# A minibinder for a sorbose PTS IIB component

The surface this binder covered centred on a hydrophobic stretch of helix, rich in leucine, valine and methionine, beside a more polar loop. It belongs to the PTS system sorbose subfamily IIB component from Abiotrophia.

Target sequence: MPTIEMARVDNRLIHGQISVRWCSKLEINTIIVINDALAQNKVQQGLLDMAVPDDYPTRYYSLQGAIDKLPNLSSDKKILLIFENIRDLQSIVAAGIKIPYINIGNLDMSPGKRHIAASTSLSQEEMDWLTSQAQSGTKVEVRRIPSEDATYEF

Starting minibinder, 92 residues: QKYFYDSPSFELLLLLIQKAQRKGIKGFKKLSKKETKIIKDYIKEHPDFEFDESKIYAKDMIKYLEKNKDDPKAKEYIEFVEAILKVVEKLQ

The two are predicted to dock like this:
């Protein structure tokens, strides 16, 4: 059973500088991007791989692939999960995968959402769900990189 | 290791490619006004952005994409990266 250290939600997925700082702080040895469209786009996967040093092997799973594979990964893996949106994270949690830390990065403004931090917009439904995770003992916060203070805590 | 993961110039290219992938952007012709604004704003917000680095990274991305030309997405991405580079060069 691997250790999932953190799940980060960011509309931009992997950004090299941000990802490397989180991987270094949390001693991550495996990055897993969970996204159905990206799992089928090998060309884009290769471009994203250019943003990540070889020290952090990156895997690209569909939602169902993550549900099937994550519980069976080696126990020596320390995993950073990356999601494009909260809906995909919700699906993984609903499948019974335990996530001790939810980190929110950039989430663009769109209809039905409101700013809760400078680069982070959430709907009321998303706010309620994240709050419920925090009330259940999950660490939940908005934070860009480890050296900066959280801009919102749930 | 031949890639520069700690560079705003590389991250701009990735950001724009990701946005194109979500929207099905037709970057074969040229960037939209919205995409051009994203480039301008990004460069303004990142004083450590380096124009020469962006050209090197774009060429590296194109080399990778050319090795994968059997996938039709590679051709779309090559044309899009070239369009980005033209805008960046004009802003230099």
């Amino acid at each position: 059973m691997p250790t999932i250290e953190m799940a980060r939600v960011d509309n931009r997925l992997i950004h090299g500088q941000i990802s490397v700082r989180w991987c270094s702080k949390l001693e991550i040895n495996t990055i897993i991007v969970i996204n159905d469209a990206l799992a089928q786009n090998k060309v884009q996967q290769g471009l994203l791989d250019m943003a990540v040093p070889d020290d952090y092997p990156t895997r690209y799973y569909s939602l169902q692939g993550a549900i099937d594979k994550l519980p069976n990964l080696s126990s020596d893996k320390k995993i950073l999960l990356i999601f494009e949106n909260i809906r995909d994270l919700q699906s993984i949690v609903a499948a019974g995968i335990k996530i001790p830390y939810i980190n929110i990065g950039n989430l663009d403004m769109s209809p039905g959402k409101r700013h809760i931090a400078a680069s982070t917009s959430l709907s009321q439904e998303e706010m309620d769900w994240l709050t419920s995770q925090a009330q259940s003992g999950t660490k939940v916060e908005v934070r860009r990189i480890p050296s900066e203070d959280a801009t919102y805590e749930f | 290791q031949k890639y520069f993961y700690d560079s705003p110039s590389f991250e701009l290219l990735l950001l724009l490619i990701q946005k194109a992938q979500r929207k099905g952007i037709k970057g074969f012709k040229k960037l939209s006004k919205k995409e051009t604004k994203i480039i301008k704003d990004y460069i303004k917000e990142h004083p450590d952005f380096e124009f020469d680095e962006s050209k090197i990274y774009a060429k590296d991305m194109i080399k990778y994409l050319e090795k994968n030309k059997d996938d039709p997405k590679a051709k779309e991405y090559i044309e899009f990266v070239e369009a980005i580079l033209k805008v960046v060069e004009k802003l230099q």

All structures and binding outcomes here were computed, and none was measured in an assay.

The binder's helix 1 spanned the target's Asn11–His15 loop and the hydrophobic helix around target Leu47, which binder helices 4 and 5 also covered. Each mutant was made from the best design so far and compared with it.

## Helix 1 and the N-terminal loop

The first mutant combined Asp6Gln and Gln18Met. Asp6 rested on target Gln17, while Gln18 lay against target Arg12 and hydrogen-bonded to the backbone of target Asn11. The mutant underperformed in silico. Gln6 kept its contact and Met18 touched target Arg12 and Leu13, but the hydrogen bond was gone, a plausible cost of losing the amide.

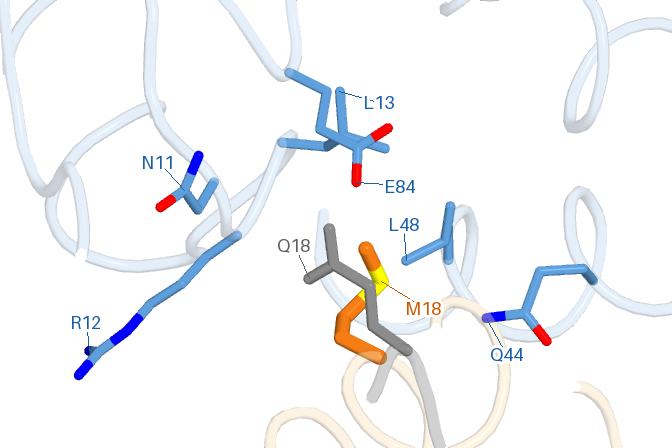
Gln18Met near target Asn11, Arg12 and Leu13, with the old side chain gray, the new one orange and target residues blue. Throughout, dashed lines are the polar contacts of just the one model drawn; the description keeps to bonds found in a majority of the models.

Gln21Arg changed a residue lying against target Gln44, and Ala74Ser one that grazed target Val43. This mutant was expected to be a far weaker binder. It could not be placed reliably on the target, so no contacts explain the drop.

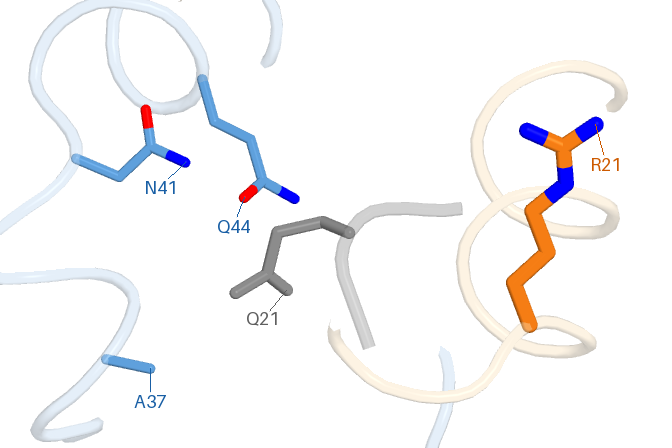
Gln21Arg laid onto the earlier design's pose, near target Ala37, Asn41 and Gln44.

Phe4Tyr came with Glu11Asp. Phe4 had no stable partner, and Glu11 leaned on target His15. The pair outperformed the starting design in silico and was carried forward. Tyr4 reached target Met50, Asp11 only brushed target Arg12, His15 and Gly16, and binder Lys19 gained a salt bridge to target Asp108. The added contacts may have helped, but neither substitution can be credited alone.

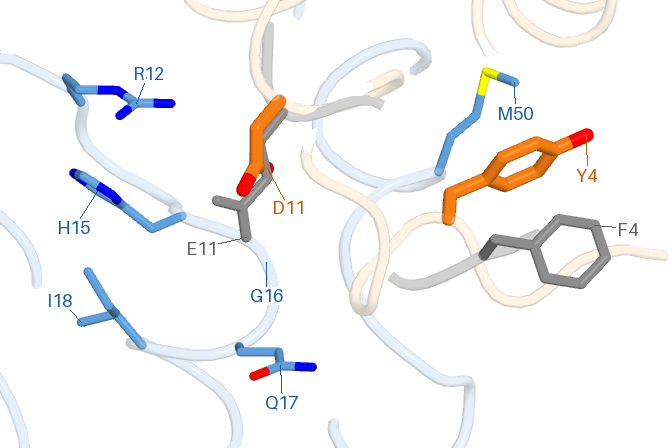
Glu11Asp and Phe4Tyr, with target Arg12, His15, Gly16 and Met50.

The next mutant carried Tyr5Ile and Gln21Met. Tyr5 touched target Gly16, Val20, Ala51 and Pro53 and shared a backbone hydrogen bond with target Gln17, while Gln21 met target Gln44. Predicted binding weakened. Met21 kept its partner, but Ile5 lost the hydrogen bond and contact with target Ala51 and Pro53, perhaps because isoleucine spans less surface than a ring.

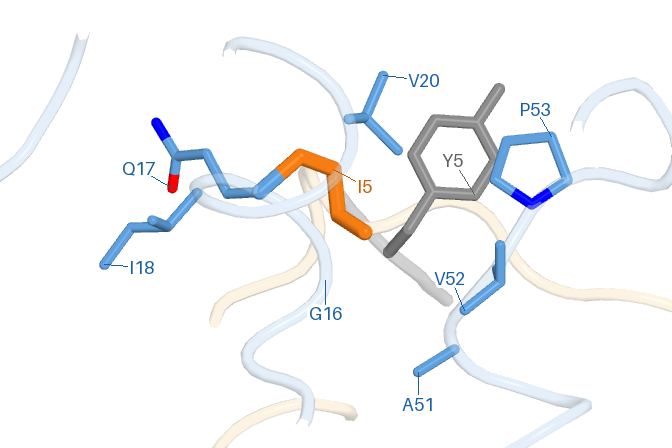
Tyr5Ile among target Gly16, Gln17, Val20, Ala51 and Pro53.

## Across the helical face

Gln21Arg returned, beside target Gln44, together with Tyr77Phe. Tyr77 hydrogen-bonded to target Asn41 and covered target Val43, Gln44 and Leu47. In silico, the combination underperformed. Arg21 gained a hydrogen bond to target Gln44 and a salt bridge to target Glu84, but Phe77 lacked the hydroxyl that had bonded to Asn41, and binder Arg22 lost its hydrogen bond to target Asn11. The losses may have outweighed the gains.

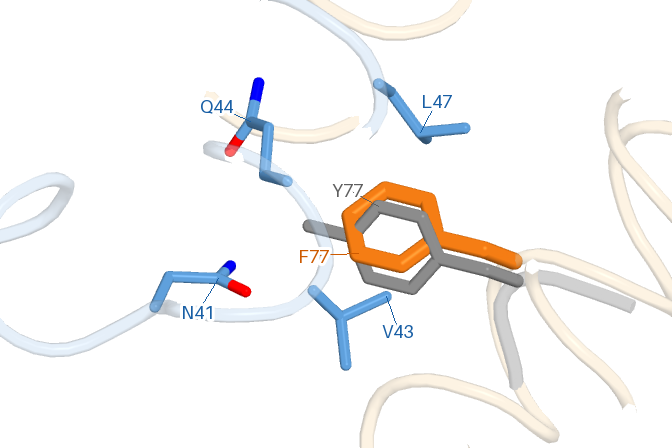
Tyr77Phe beside target Asn41, Val43, Gln44 and Leu47.

Gln18Leu was paired with Asp71Gly. In the best design so far, Gln18 hydrogen-bonded to the backbone of target Arg12, and Asp71 sat against target Val43. A much weaker binder was predicted. Leu18 still touched Arg12 but could not make that bond, and Gly71 scarcely reached Val43. Glycine may also have loosened its loop.

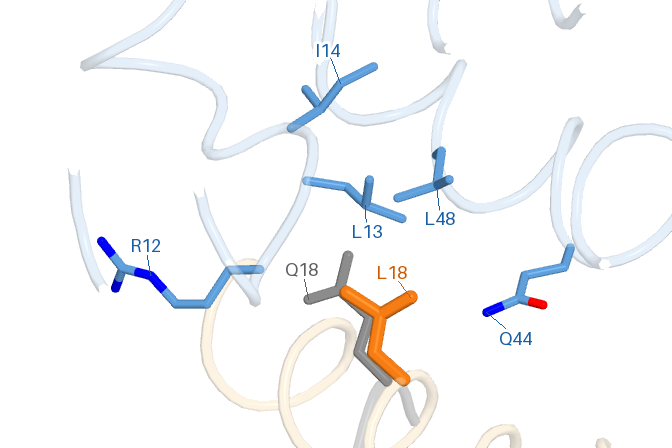
Gln18Leu near target Arg12, Leu13 and Ile14.

Asp11Val and Leu65Phe altered a light contact with target Arg12, His15 and Gly16 and a firmer one with target Leu47, respectively. The mutant underperformed by a wide margin in silico and yielded no trustworthy pose. A ring crowding Leu47, or lost polarity beside the target loop, could be responsible, but both are guesses.

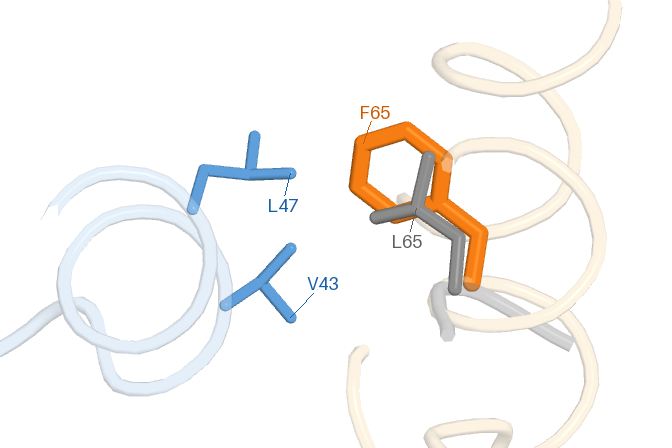
Leu65Phe with target Val43 and Leu47.

Tyr4Phe and Leu15Val changed residues resting on target Met50 and Arg12, respectively. The result was expected to bind more weakly. Both contacts survived, leaving the cause unclear, although valine is shorter than leucine and less suited to a helix.

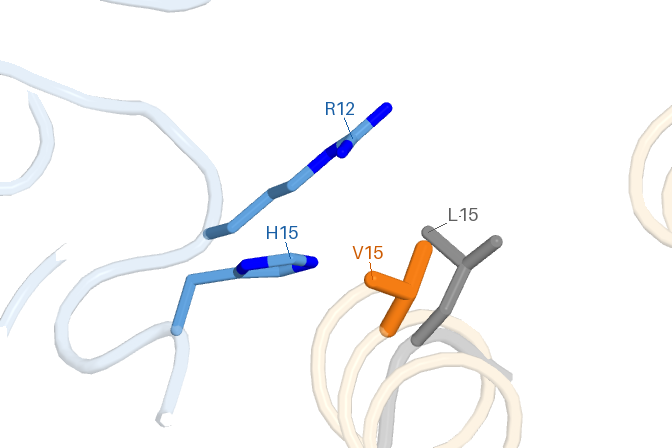
Leu15Val beside target Arg12 and His15.

Gln18Val replaced the amide bonded to the target's Arg12 backbone, while Asp60Glu lengthened a residue skimming target Met50. This pair underperformed in silico. Val18 made no hydrogen bond, Glu60 remained marginal, and binder Met61 lost target Met50. All three replacements of Gln18 had removed its backbone bond, suggesting that it mattered, though none was tested alone.

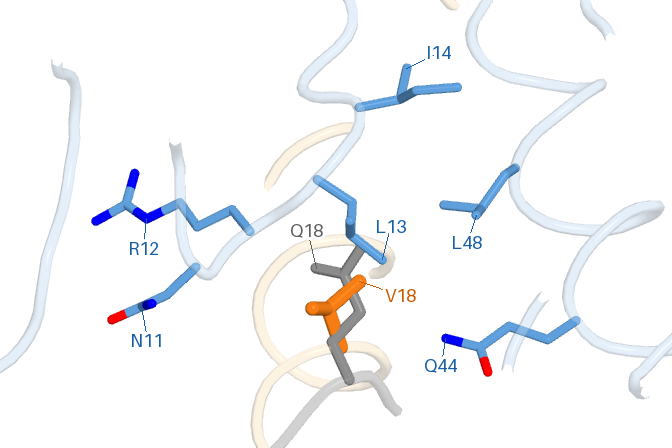
Gln18Val near target Asn11, Arg12, Leu13 and Ile14.

## The rim near target Arg12 and Asp108

Lys19His, on its own, replaced the lysine paired with target Asp108. Predicted binding was about the same, and the substitution was not kept. His19 made no lasting contact, so the salt bridge appeared dispensable, as exposed ones often are.

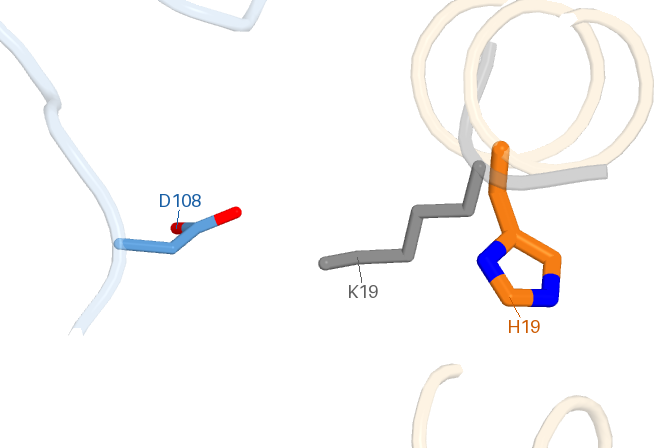
Lys19His and target Asp108.

Arg22Leu came with Met61Arg. Arg22 hydrogen-bonded to the target's Asn11 backbone and formed a salt bridge with target Glu84, while Met61 lay on target Leu47 and Met50. Expected binding fell sharply, and no reliable pose emerged. Leucine cannot make those polar bonds, and arginine would bring charge to a hydrophobic patch, so either could have hurt.

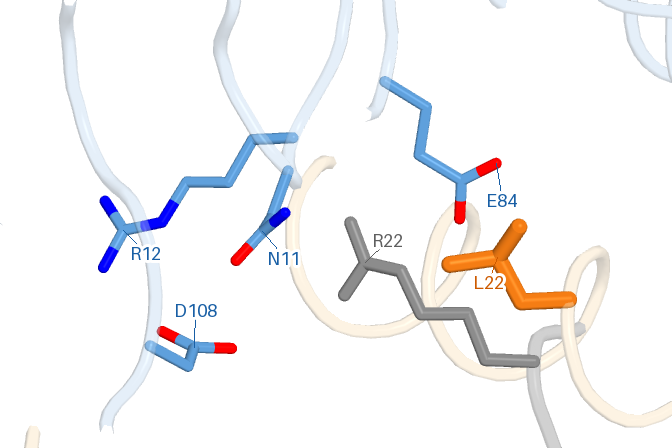
Arg22Leu with target Asn11, Arg12, Glu84 and Asp108.

Leu15Phe and Lys19Leu changed the residues meeting target Arg12 and Asp108, respectively. This mutant outperformed the best design so far in silico, and both substitutions were kept. Phe15 lay on Arg12, while Leu19 had no stable partner. The binder's N-terminal loop also shifted: Tyr3 reached target Met50, Tyr4 moved to target Ala51 and Val52, and Tyr5 lost its bond to target Gln17. An aromatic ring may suit arginine's flat, charged group, though Phe15 was never tested separately.

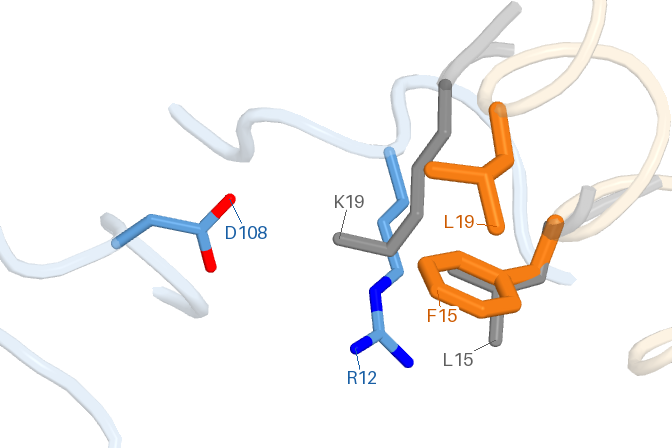
Leu15Phe and Lys19Leu with target Arg12 and Asp108.

## The patch around target Leu47

Met61Ile was combined with Ala74Ser. Met61 rested on target Leu47, and Ala74 grazed target Val43. The prediction was a weaker binder. Ile61 hardly reached Leu47, although binder Ile17 gained that contact, and Ser74 stayed peripheral. Methionine's reach may have been missed, but Ala74Ser had now featured in two underperforming mutants.

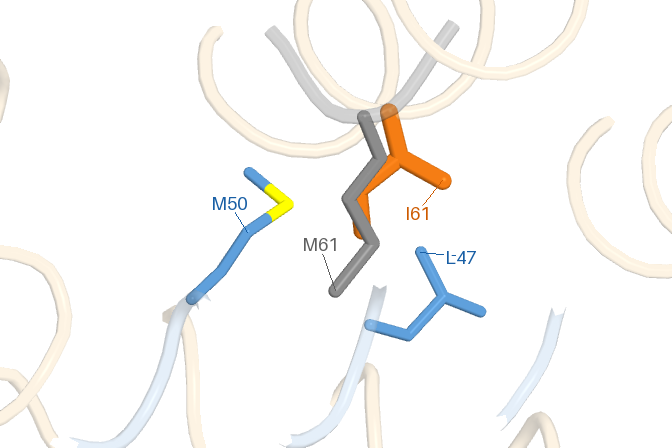
Met61Ile beside target Leu47 and Met50.

Phe10Met and Leu65Met replaced a ring on target Met50 and Ala51 and a leucine on target Leu47. Together they underperformed in silico. Both methionines kept those contacts, Met65 added target Val43, and the binder's N-terminal loop rearranged. The contacts offer no clear explanation, though flexible methionines may cost more to hold in place.

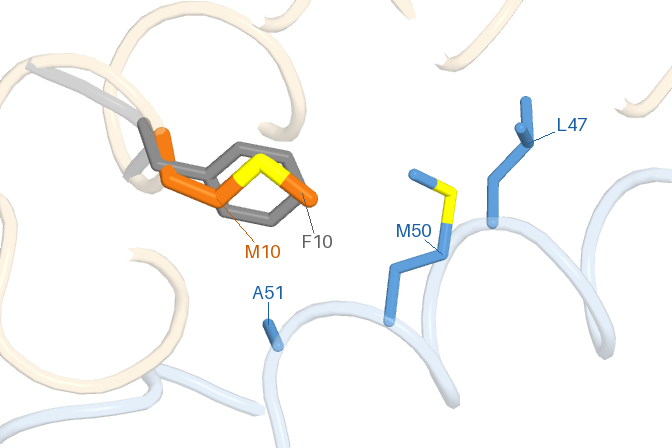
Phe10Met with target Leu47, Met50 and Ala51.

Leu14Phe was joined by Tyr77Phe. Leu14 sat on target Leu47 and Leu48, and Tyr77 hydrogen-bonded to target Asn41. Weaker binding was expected. Phe14 added target Ala51 and the binder's N-terminal loop shifted, while Phe77 touched Asn41 without bonding to it. That missing bond, common to both Tyr77Phe mutants, was a plausible contributor.

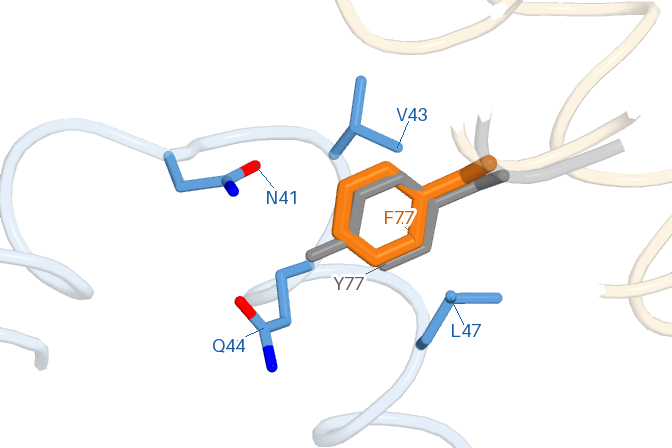
Tyr77Phe against target Asn41, Val43, Gln44 and Leu47.

## The N-terminal loop and target Met50

Tyr5Trp enlarged a residue that by now touched target Met50 and shared a backbone hydrogen bond with it. The mutant performed about equally in silico and was not kept. Trp5 instead bonded to the target's Gln17 backbone and covered target Val20, Ala51 and Pro53, apparently trading one loop arrangement for a comparable one.

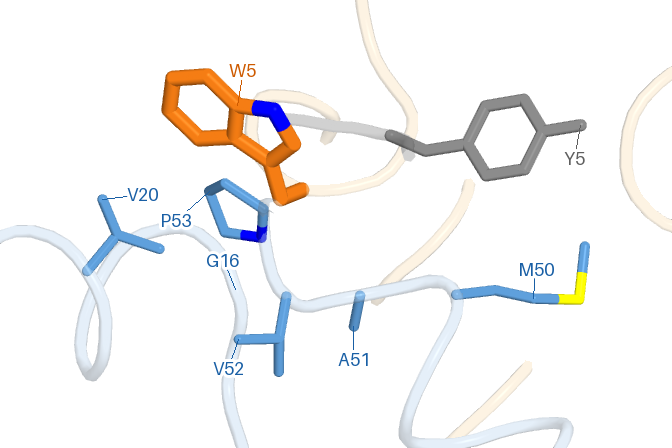
Tyr5Trp near target Val20, Met50, Ala51 and Pro53.

Tyr4Lys replaced a ring lying on target Ala51, Val52 and Pro53. It was expected to be a stronger binder and was carried forward. Lys4 made no stable contact, but binder Tyr3 now covered that surface and hydrogen-bonded to the target's Met50 backbone, while binder Tyr5 and Asp6 each lost a hydrogen bond. Lysine's preference for water may have freed the site for its neighbour.

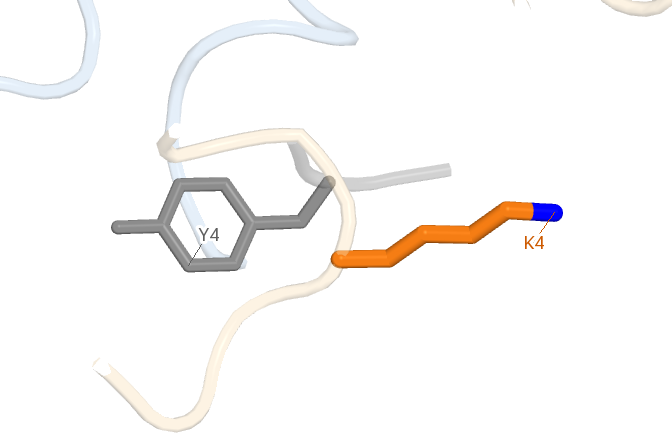
Tyr4Lys, with the old binder laid onto the new pose and no target residue close enough to be drawn.

## What this target wants

The Tyr4Lys mutant was the best design overall and far outperformed the start in silico. Its net substitutions were Phe4Lys, Glu11Asp, Leu15Phe and Lys19Leu.

Final sequence: QKYKYDSPSFDLLLFLIQLAQRKGIKGFKKLSKKETKIIKDYIKEHPDFEFDESKIYAKDMIKYLEKNKDDPKAKEYIEFVEAILKVVEKLQ

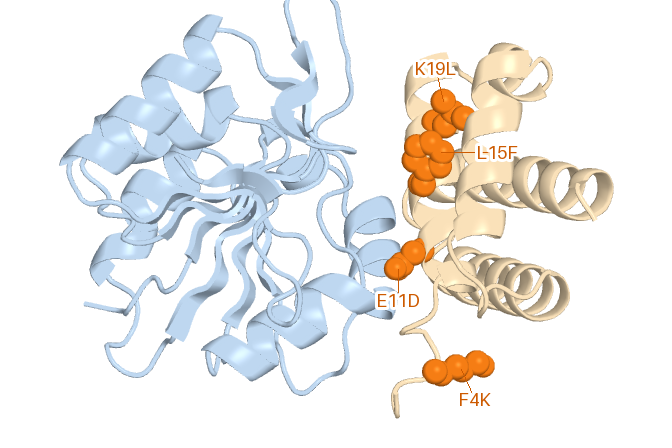
The final complex, with the target pale blue, the binder pale orange and side chains that differ from the start as orange spheres.

The predictions favored a hydrophobic cover for target Leu47 and Met50, built from binder Phe10, Leu14, Met61, Tyr64 and Leu65. Around it, they favored hydrogen bonds from the Gln18 amide to the target loop's backbone and from the Tyr77 hydroxyl to target Asn41, with Gln21 beside target Gln44. The preferred design also placed aromatic Phe15 on target Arg12, short, polar Asp11 by target His15 and Gly16, and Tyr3 across target Met50 to Pro53. Binder positions 4 and 19 needed no stable target contact.

The predictions argued against replacing those hydrogen-bonding side chains with nonpolar ones, shrinking binder positions 5 or 15, and adding charge or bulk against target Leu47. Because these cautions came from paired substitutions, each remains an inference.